Interviewer: The target is the No apical meristem-associated C-terminal domain-containing protein from Meloidogyne, and the sequence shown may be one domain of it.
Target: MEKALDHKLRNLKKRQQRLLQLKADNDSGEIKLDSKQIEALSKLDEIKLQIDSIEELQKLNVKQFKDYKKEMKAYERQRNKMDVGGS
Starting antibody Fv, heavy then light, each chain numbered sequentially from its first residue: VH: EVQLVQSGAEVKKPGESLKISCRGSGYTFTKRSIGWVRQMPGKGLEWMGIIWVEDSDIRYSPSFQGQVTISADKSINTAYLQWSSLKASDTAMYYCARIIILSEDGGFALAYWGQGTLVTVSS VL: DIQMTQSPSSLSASVGDRVTITCRASQSISNELNWYQQKPGKTPKLLIYAASTLKSGVPSRFSGSGSGTDFTLTISSLQPEDFATYYCQQNLDDEYSSFGQGTKVEIK

In silico complex, binder last:
Amino acid sequence: MEKALDHKLRNLKKRQQRLLQLKADNDSGEIKLDSKQIEALSKLDEIKLQIDSIEELQKLNVKQFKDYKKEMKAYERQRNKMDVGGS
Amino acid sequence: EVQLVQSGAEVKKPGESLKISCRGSGYTFTKRSIGWVRQMPGKGLEWMGIIWVEDSDIRYSPSFQGQVTISADKSINTAYLQWSSLKASDTAMYYCARIIILSEDGGFALAYWGQGTLVTVSS
Amino acid sequence: DIQMTQSPSSLSASVGDRVTITCRASQSISNELNWYQQKPGKTPKLLIYAASTLKSGVPSRFSGSGSGTDFTLTISSLQPEDFATYYCQQNLDDEYSSFGQGTKVEIK
């Protein structure tokens, strides 16, 4: 899951970067867009949304792992009080 | 006006290191890509690789992977091609070029070329 | 790897002739092909991109056609300044781009 999300994120970011360069060259007047390029640029908002969605999923995975670590530390403290008696 | 100005010709011996430069002007350097092309004496053009300057994403042609280092310095709008140990077979003209992107999926063209840097490696 | 094969390797033609240069890809590259001109001792110059789109400032006697594996550069009426070597380049993948071996055009 994590590797698949990283690969998808990298691919989306490269597509976004390519489209931003195409837009910049059009904005500067260096190229005129054809109909395929206009259609490609219309995807920028969708690509950004997909990137944002994957990054939110990655945040949730980090939070879940942090919560797991906290629970494990609490379990270890409780086990130590019962088994070793602390003294 | 878009310009790419490369460093001057180099005469080196085998085993020496070298770093040649390509300075871009007339456009937003950090928001574009620079490609490198080799032309050995009397031979055709060879694709070496590309750097996406903004995030320093470097993609080498398989023939050049491990043979050269492509890099850039955003603060001075300059791309570099570097050898740690030159060979006689590195004797060639080296061009940098600013890429225009034609599609979201990889289509590109080498629209603006530097004047070339001649590298001569001989004993 | 995608190999690009140009033909002919060289040709001689007279001013005013129609010149045709072909480029064949070892697998389909859609329309992802560029043409460059390099005059002796000079830097390469982009002529045509996306198989058929003429770069701004390039004379209209230059045209490109083709899709898939077979591509053609045509000079409708050769001029003395067109003496040069012409290269095709496939650009389907920015990591694995490659050039044809070149076609040298000489004026008789």
Every structure and every ranking discussed here is computed, and nothing has been measured in a laboratory. The first mutant carries heavy R59Y. What does R59 do beforehand?

Designer: R59 sits in heavy CDR2, close to target K14 and R18, so like charges face each other. The mutant ranks worse than the starting design, which stays as the working design. Y59 only grazes target K14. Taking a positive charge away from two others might look helpful, but the prediction disagrees, and the contacts don't explain why.

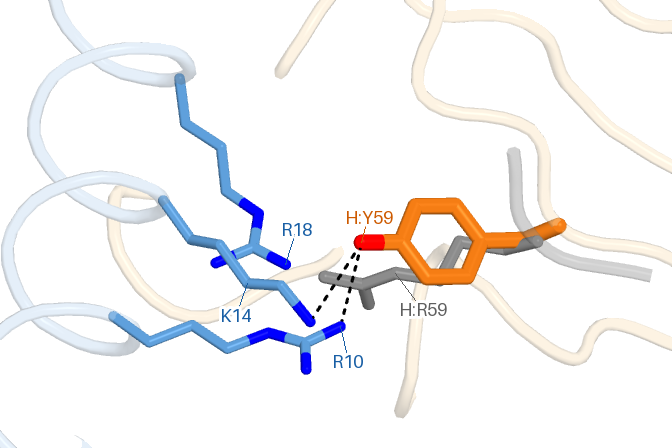
Close-up of heavy R59Y, with the old side chain in gray, the new one in orange and target R10, K14 and R18 in blue. Dashes in these pictures mark polar contacts in a single prediction; only those that persist from model to model count as bonds in the text.

Interviewer: Next is heavy S33T, on the same starting design. What is S33 touching?

Designer: S33, in heavy CDR1, hydrogen-bonds to target Q21. With threonine there, predicted affinity is higher, and the mutant becomes the working design. The new contacts are oddly modest: T33 makes only slight contact with Q21, while heavy R59 is no longer listed close to target R18. Threonine keeps serine's hydroxyl and adds a methyl group, so it may suit the same spot, but the contacts don't clearly account for the gain.

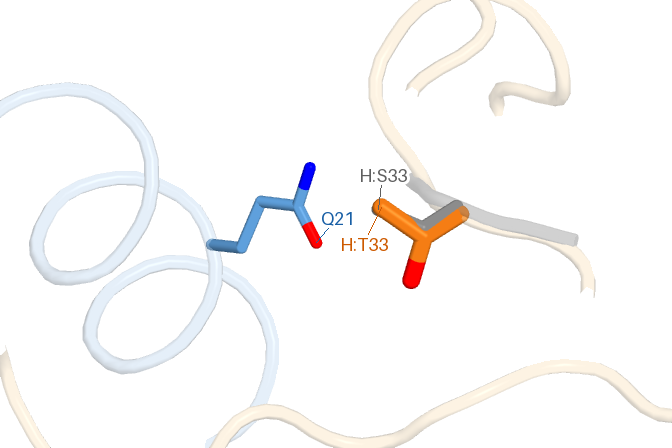
Close-up of heavy S33T beside target Q21.

Interviewer: Now heavy W52F, a swap of one aromatic for another.

Designer: W52 is in heavy CDR2, where its large ring system lies against target K14, Q17, R18 and Q21. The phenylalanine mutant outperforms the working design in silico and replaces it. F52 still covers K14, Q17 and R18 but gives up Q21. Around it, heavy D57 now rests against target K14 and heavy E104 against target R15, while heavy R59 is again near R18. A likely reading is that a smaller aromatic keeps most of the contact and leaves its neighbors more room.

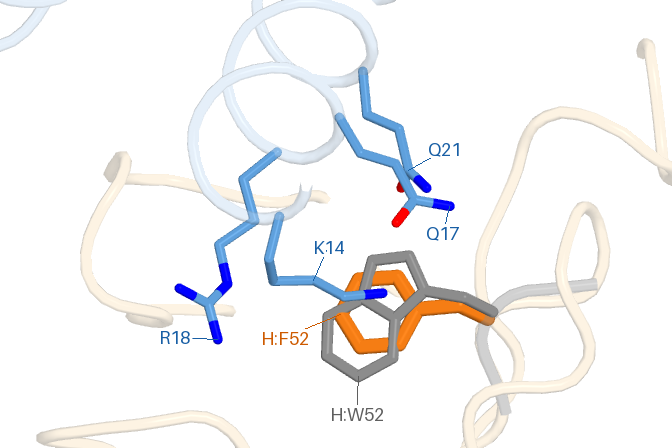
Close-up of heavy W52F with target K14, Q17, R18 and Q21.

Interviewer: The following mutant has two mutations in heavy CDR3, R98K + S103A. What are the original residues doing?

Designer: R98 forms salt bridges with target D25 and E30, and S103 lightly touches target R18. The double mutant ranks far worse, so the working design is unchanged. Neither new residue has a placement the model trusts, which leaves no new contacts to read. Lysine keeps the positive charge, so charge alone may not be enough at 98, but the mutations come together and the blame can't be divided.

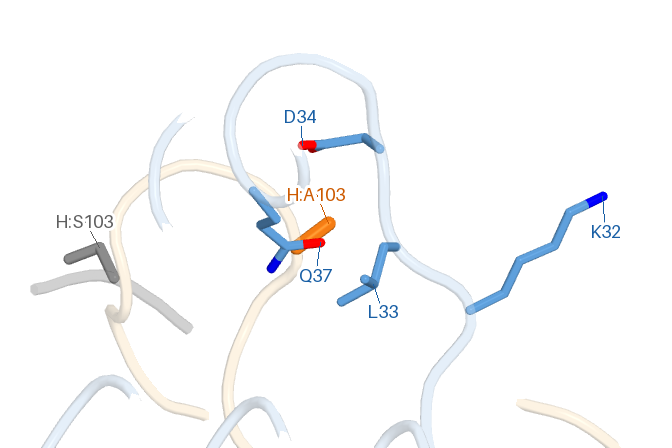
Close-up of heavy S103A, laid onto the earlier design's pose, near target K32, L33, D34 and Q37.

Interviewer: Another pair, this time across both chains: heavy I100F + light D94E.

Designer: Heavy I100, in CDR3, has slight contact with target D25 and I31. Light D94, in the light chain's CDR3, holds a salt bridge with target R18. Together the mutations are expected to enhance affinity, and the pair goes into the working design. F100 now lies firmly against target D25, E30 and I31, while light E94 keeps the salt bridge with R18. The visible change is at heavy 100, where a larger, aromatic side chain probably covers more surface, yet the pair doesn't show how much either mutation contributes.

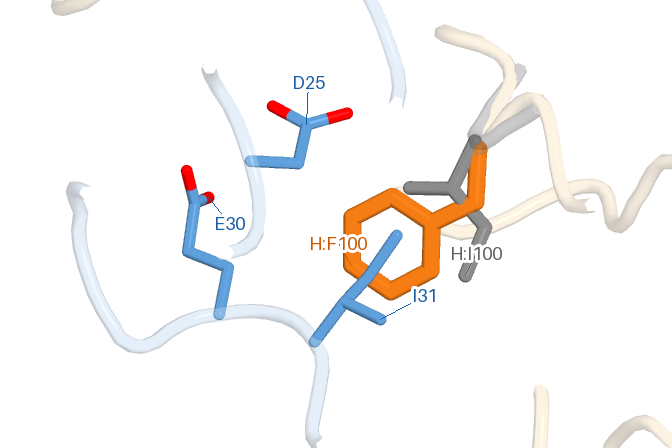
Close-up of heavy I100F with target D25, E30 and I31.

Interviewer: Then heavy S103G + A111G, both in CDR3. Do those residues matter to the interface?

Designer: Not visibly. S103 brushes target R18, and A111 has no steady contact with the target. Even so, the mutant ranks far worse and is not kept. The model loses confidence in how the antibody sits, at both glycines. Such small contacts don't explain so large a drop, and the pair can't say which glycine is responsible.

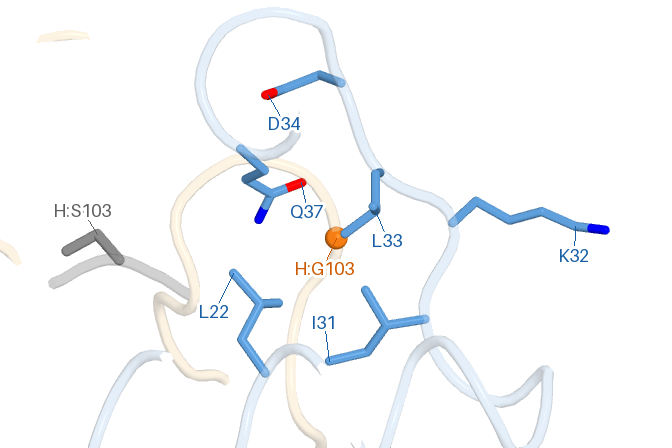
Close-up of heavy S103G, laid onto the earlier design's pose, near target L22, I31, K32, L33, D34 and Q37.

Interviewer: Heavy R98N comes next, alone.

Designer: In the working design R98 still bridges target D25 and E30. Asparagine is expected to reduce affinity by a large margin, so R98 stays. No trustworthy placement remains for N98. Asparagine is polar but uncharged, so it can't form a salt bridge with those two acids, and that loss is the likely reason.

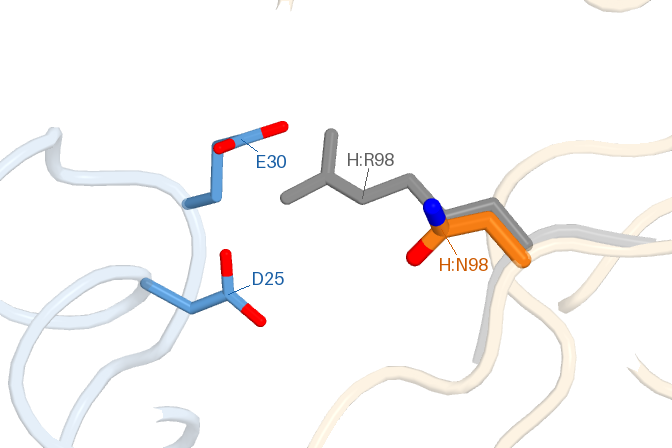
Close-up of heavy R98N, laid onto the earlier design's pose, with target D25 and E30.

Interviewer: What about heavy T28D + light E94D?

Designer: Heavy T28, in CDR1, has no steady contact with the target, and light E94 has its salt bridge with target R18. This mutant underperforms badly in silico, and the working design stands. Yet the listed contacts look the same: D28 still has none, and light D94 still pairs with R18. They offer no explanation, and the two mutations aren't separated.

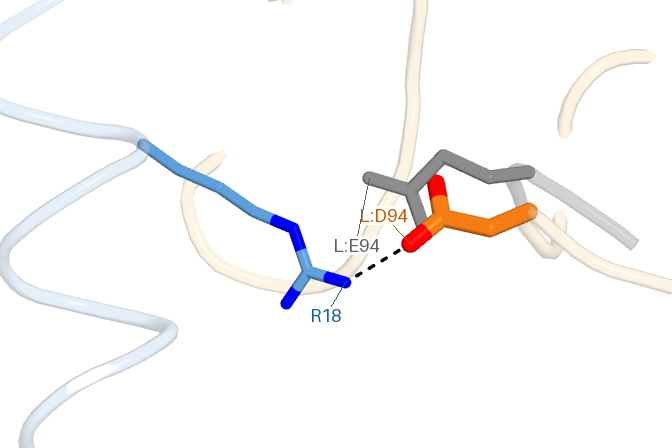
Close-up of light E94D with target R18.

Interviewer: Light S30G is a small change in the light chain's CDR1. What does S30 contribute?

Designer: Only a light touch on target K36. The mutant ranks about level with the working design, which is kept. G30 has no steady contact with the target. Little was there to lose, which probably explains the flat result.

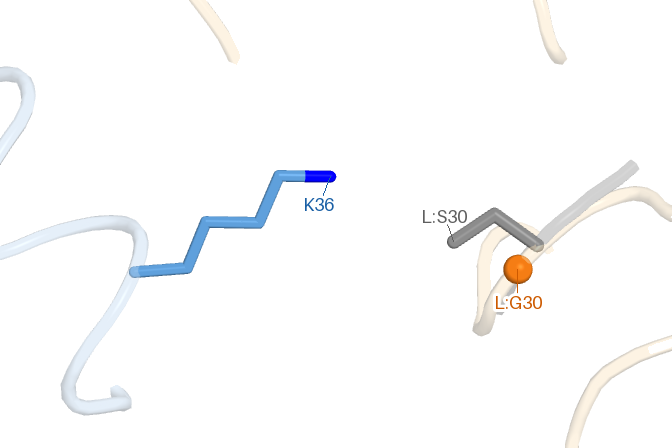
Close-up of light S30G near target K36.

Interviewer: Now heavy S103G by itself, without the change at 111.

Designer: S103 has the same faint contact with target R18 as before. On its own, the glycine mutation sends predicted affinity far lower, and serine stays. Again the model can't settle on a pose. So this mutation is enough to cause a collapse in the prediction without A111G, though losing a faint contact seems too small a cause.

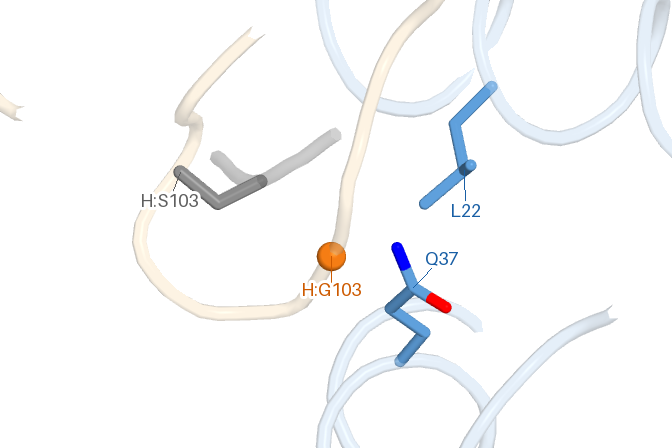
Close-up of heavy S103G, laid onto the earlier design's pose, near target L22 and Q37.

Interviewer: And heavy S103G + light E94D?

Designer: The starting contacts are S103's brush with target R18 and light E94's salt bridge to that same arginine. The mutant ranks far worse and is dropped. Neither G103 nor light D94 is placed with confidence. Since S103G alone gives a similar collapse, this pair says little about aspartate at light 94.

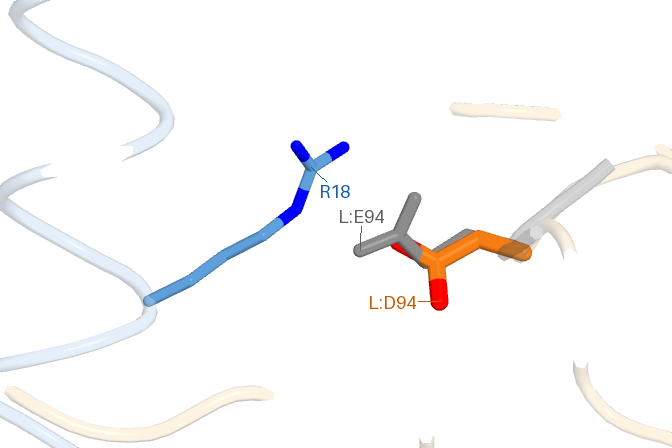
Close-up of light E94D, laid onto the earlier design's pose, with target R18.

Interviewer: The same glycine appears with a different partner: heavy S103G + light E32Y.

Designer: S103 grazes target R18, while light E32, in CDR1, has no steady contact with the target. This mutant is roughly on a par with the working design, so nothing is carried forward. Here the pose holds: G103 lightly meets target R18 and L22, and light Y32 skims K36. The tyrosine may offset the glycine's penalty, or the prediction may simply be sensitive at this position. The faint contacts can't decide between them.

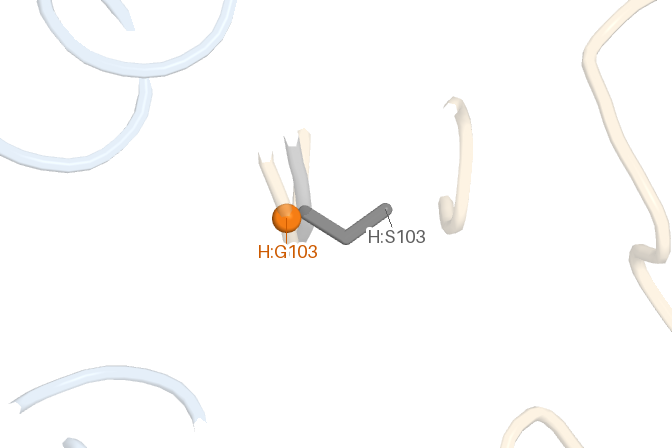
Close-up of heavy S103G, with no target residue near enough to be drawn.

Interviewer: Heavy D105E + G106Q changes two neighbors in CDR3. What do they touch?

Designer: Both make slight contact with target R18. The double mutant falls far behind in the predicted ranking, and the working design keeps D105 and G106. Neither new side chain has a dependable placement. Both mutations add bulk, which this part of the loop may not accommodate, but the pair doesn't reveal which one does the harm.

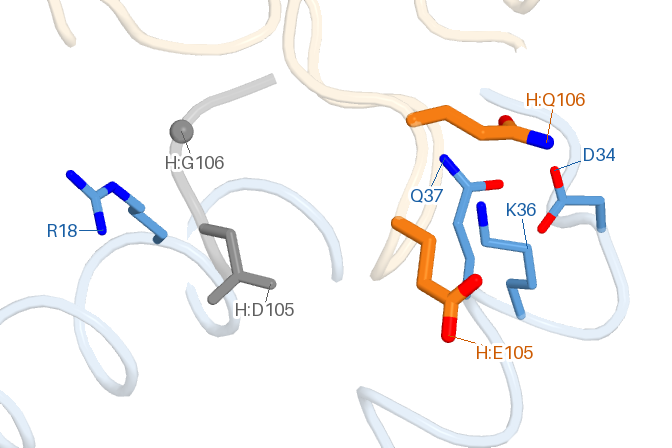
Close-up of heavy D105E and G106Q, laid onto the earlier design's pose, near target R18, D34, K36 and Q37.

Interviewer: Back to heavy 59, with R59W.

Designer: R59 still sits near target K14 and R18, like charge beside like charge. Tryptophan ranks far worse, so arginine remains. The model gives W59 no reliable position. Tyrosine at 59 also ranks worse, so neither uncharged aromatic is favored here, though the contacts still don't show what arginine is doing well.

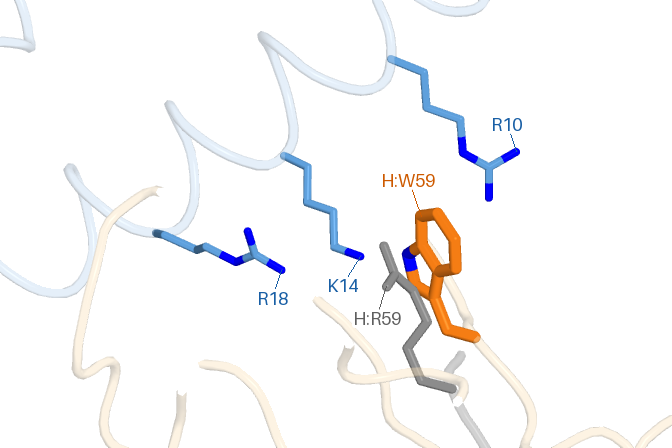
Close-up of heavy R59W near target R10, K14 and R18.

Interviewer: Heavy D105Y changes one of those CDR3 neighbors alone. Does it behave differently?

Designer: D105 begins with its slight contact to target R18. The tyrosine mutant shows no real change in predicted affinity, and the working design stays as it is. Y105 does gain contacts, a hydrogen bond to target R15 and packing against it. Perhaps giving up a negative charge beside a basic surface cancels the benefit.

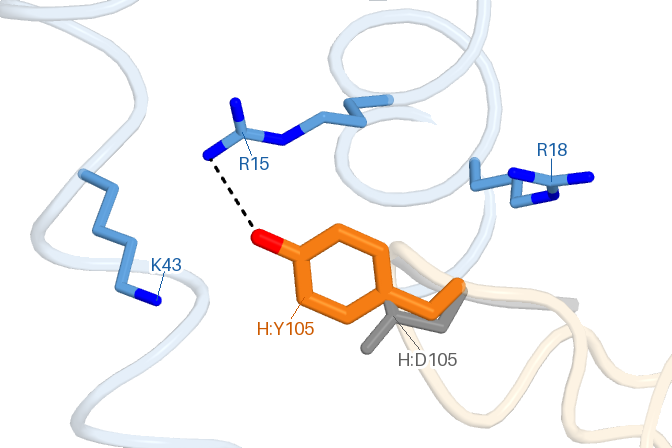
Close-up of heavy D105Y with target R15, R18 and K43.

Interviewer: Light E32Y, now without the glycine?

Designer: Light E32 has no steady contact with the target. Alone, the mutation leaves the ranking about where it was, and it isn't adopted. Y32 has no steady contact either, which fits a neutral result.

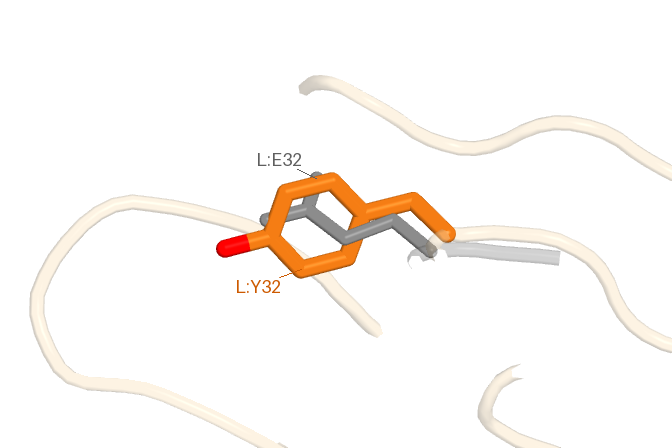
Close-up of light E32Y, with no target residue near enough to be drawn.

Interviewer: And light Y96L, in the light chain's CDR3?

Designer: Y96 also lacks steady contact with the target. The leucine mutant comes out about even, and the working design is retained. L96 is just as detached from the target, so there is little at the interface to change.

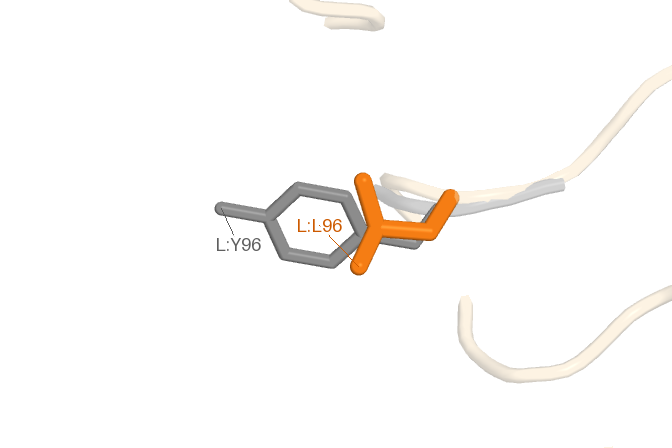
Close-up of light Y96L, with no target residue near enough to be drawn.

Interviewer: Which design is best overall, then?

Designer: The one combining heavy S33T + W52F + I100F with light D94E. It ranks far better than the starting design, and its predicted interface is confident. Whether it really binds is unknown.
Best design, heavy then light: VH: EVQLVQSGAEVKKPGESLKISCRGSGYTFTKRTIGWVRQMPGKGLEWMGIIFVEDSDIRYSPSFQGQVTISADKSINTAYLQWSSLKASDTAMYYCARIFILSEDGGFALAYWGQGTLVTVSS VL: DIQMTQSPSSLSASVGDRVTITCRASQSISNELNWYQQKPGKTPKLLIYAASTLKSGVPSRFSGSGSGTDFTLTISSLQPEDFATYYCQQNLDEEYSSFGQGTKVEIK

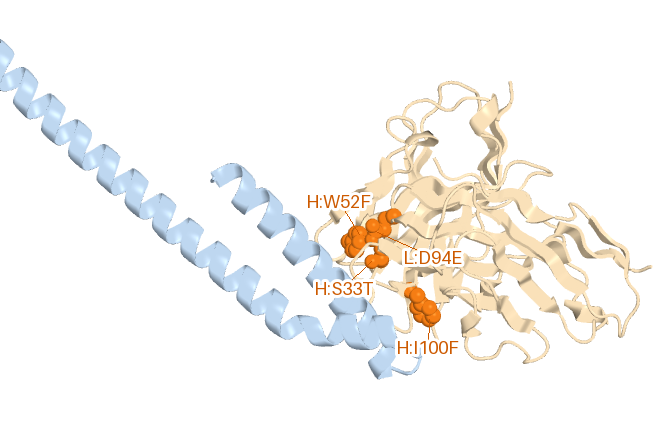
The whole final complex, with the target in pale blue, the antibody in pale orange and the side chains that differ from the start as orange spheres.

Interviewer: What does this target seem to want from a binder?

Designer: The predictions favor charges matched to a mostly basic helical surface with a few acids. Heavy D55 and D57 pair with target K14, heavy E104 with R15 and K43, and light E94 with R18. In the other direction, heavy R32 pairs with target D25, and heavy R98 with D25 and E30. Of these, only heavy 98 and light 94 are varied here. At 98, keep arginine: asparagine fares far worse, and lysine does too, though only alongside S103A. At light 94, an acid suits R18, but glutamate's edge over aspartate is never isolated.

Between the charges, the predictions favor a medium-sized aromatic at heavy 52, against target K14, Q17 and R18. Phenylalanine at heavy 100, against D25, E30 and I31, looks promising, but it arrives with the light-chain mutation. Threonine suits heavy 33, where the final model shows a hydrogen bond to Q21. Heavy I101 adds contact with R18 and Q21, and the backbone of heavy L102 hydrogen-bonds to Q37.

Avoid tyrosine or tryptophan at heavy 59, despite arginine's awkward neighbors. Be wary of glycine at heavy 103, which holds up only alongside light E32Y, and of changing heavy 105 and 106 together. Light 30, 32 and 96 tolerate the single mutations tried, so they offer freedom but no predicted gain.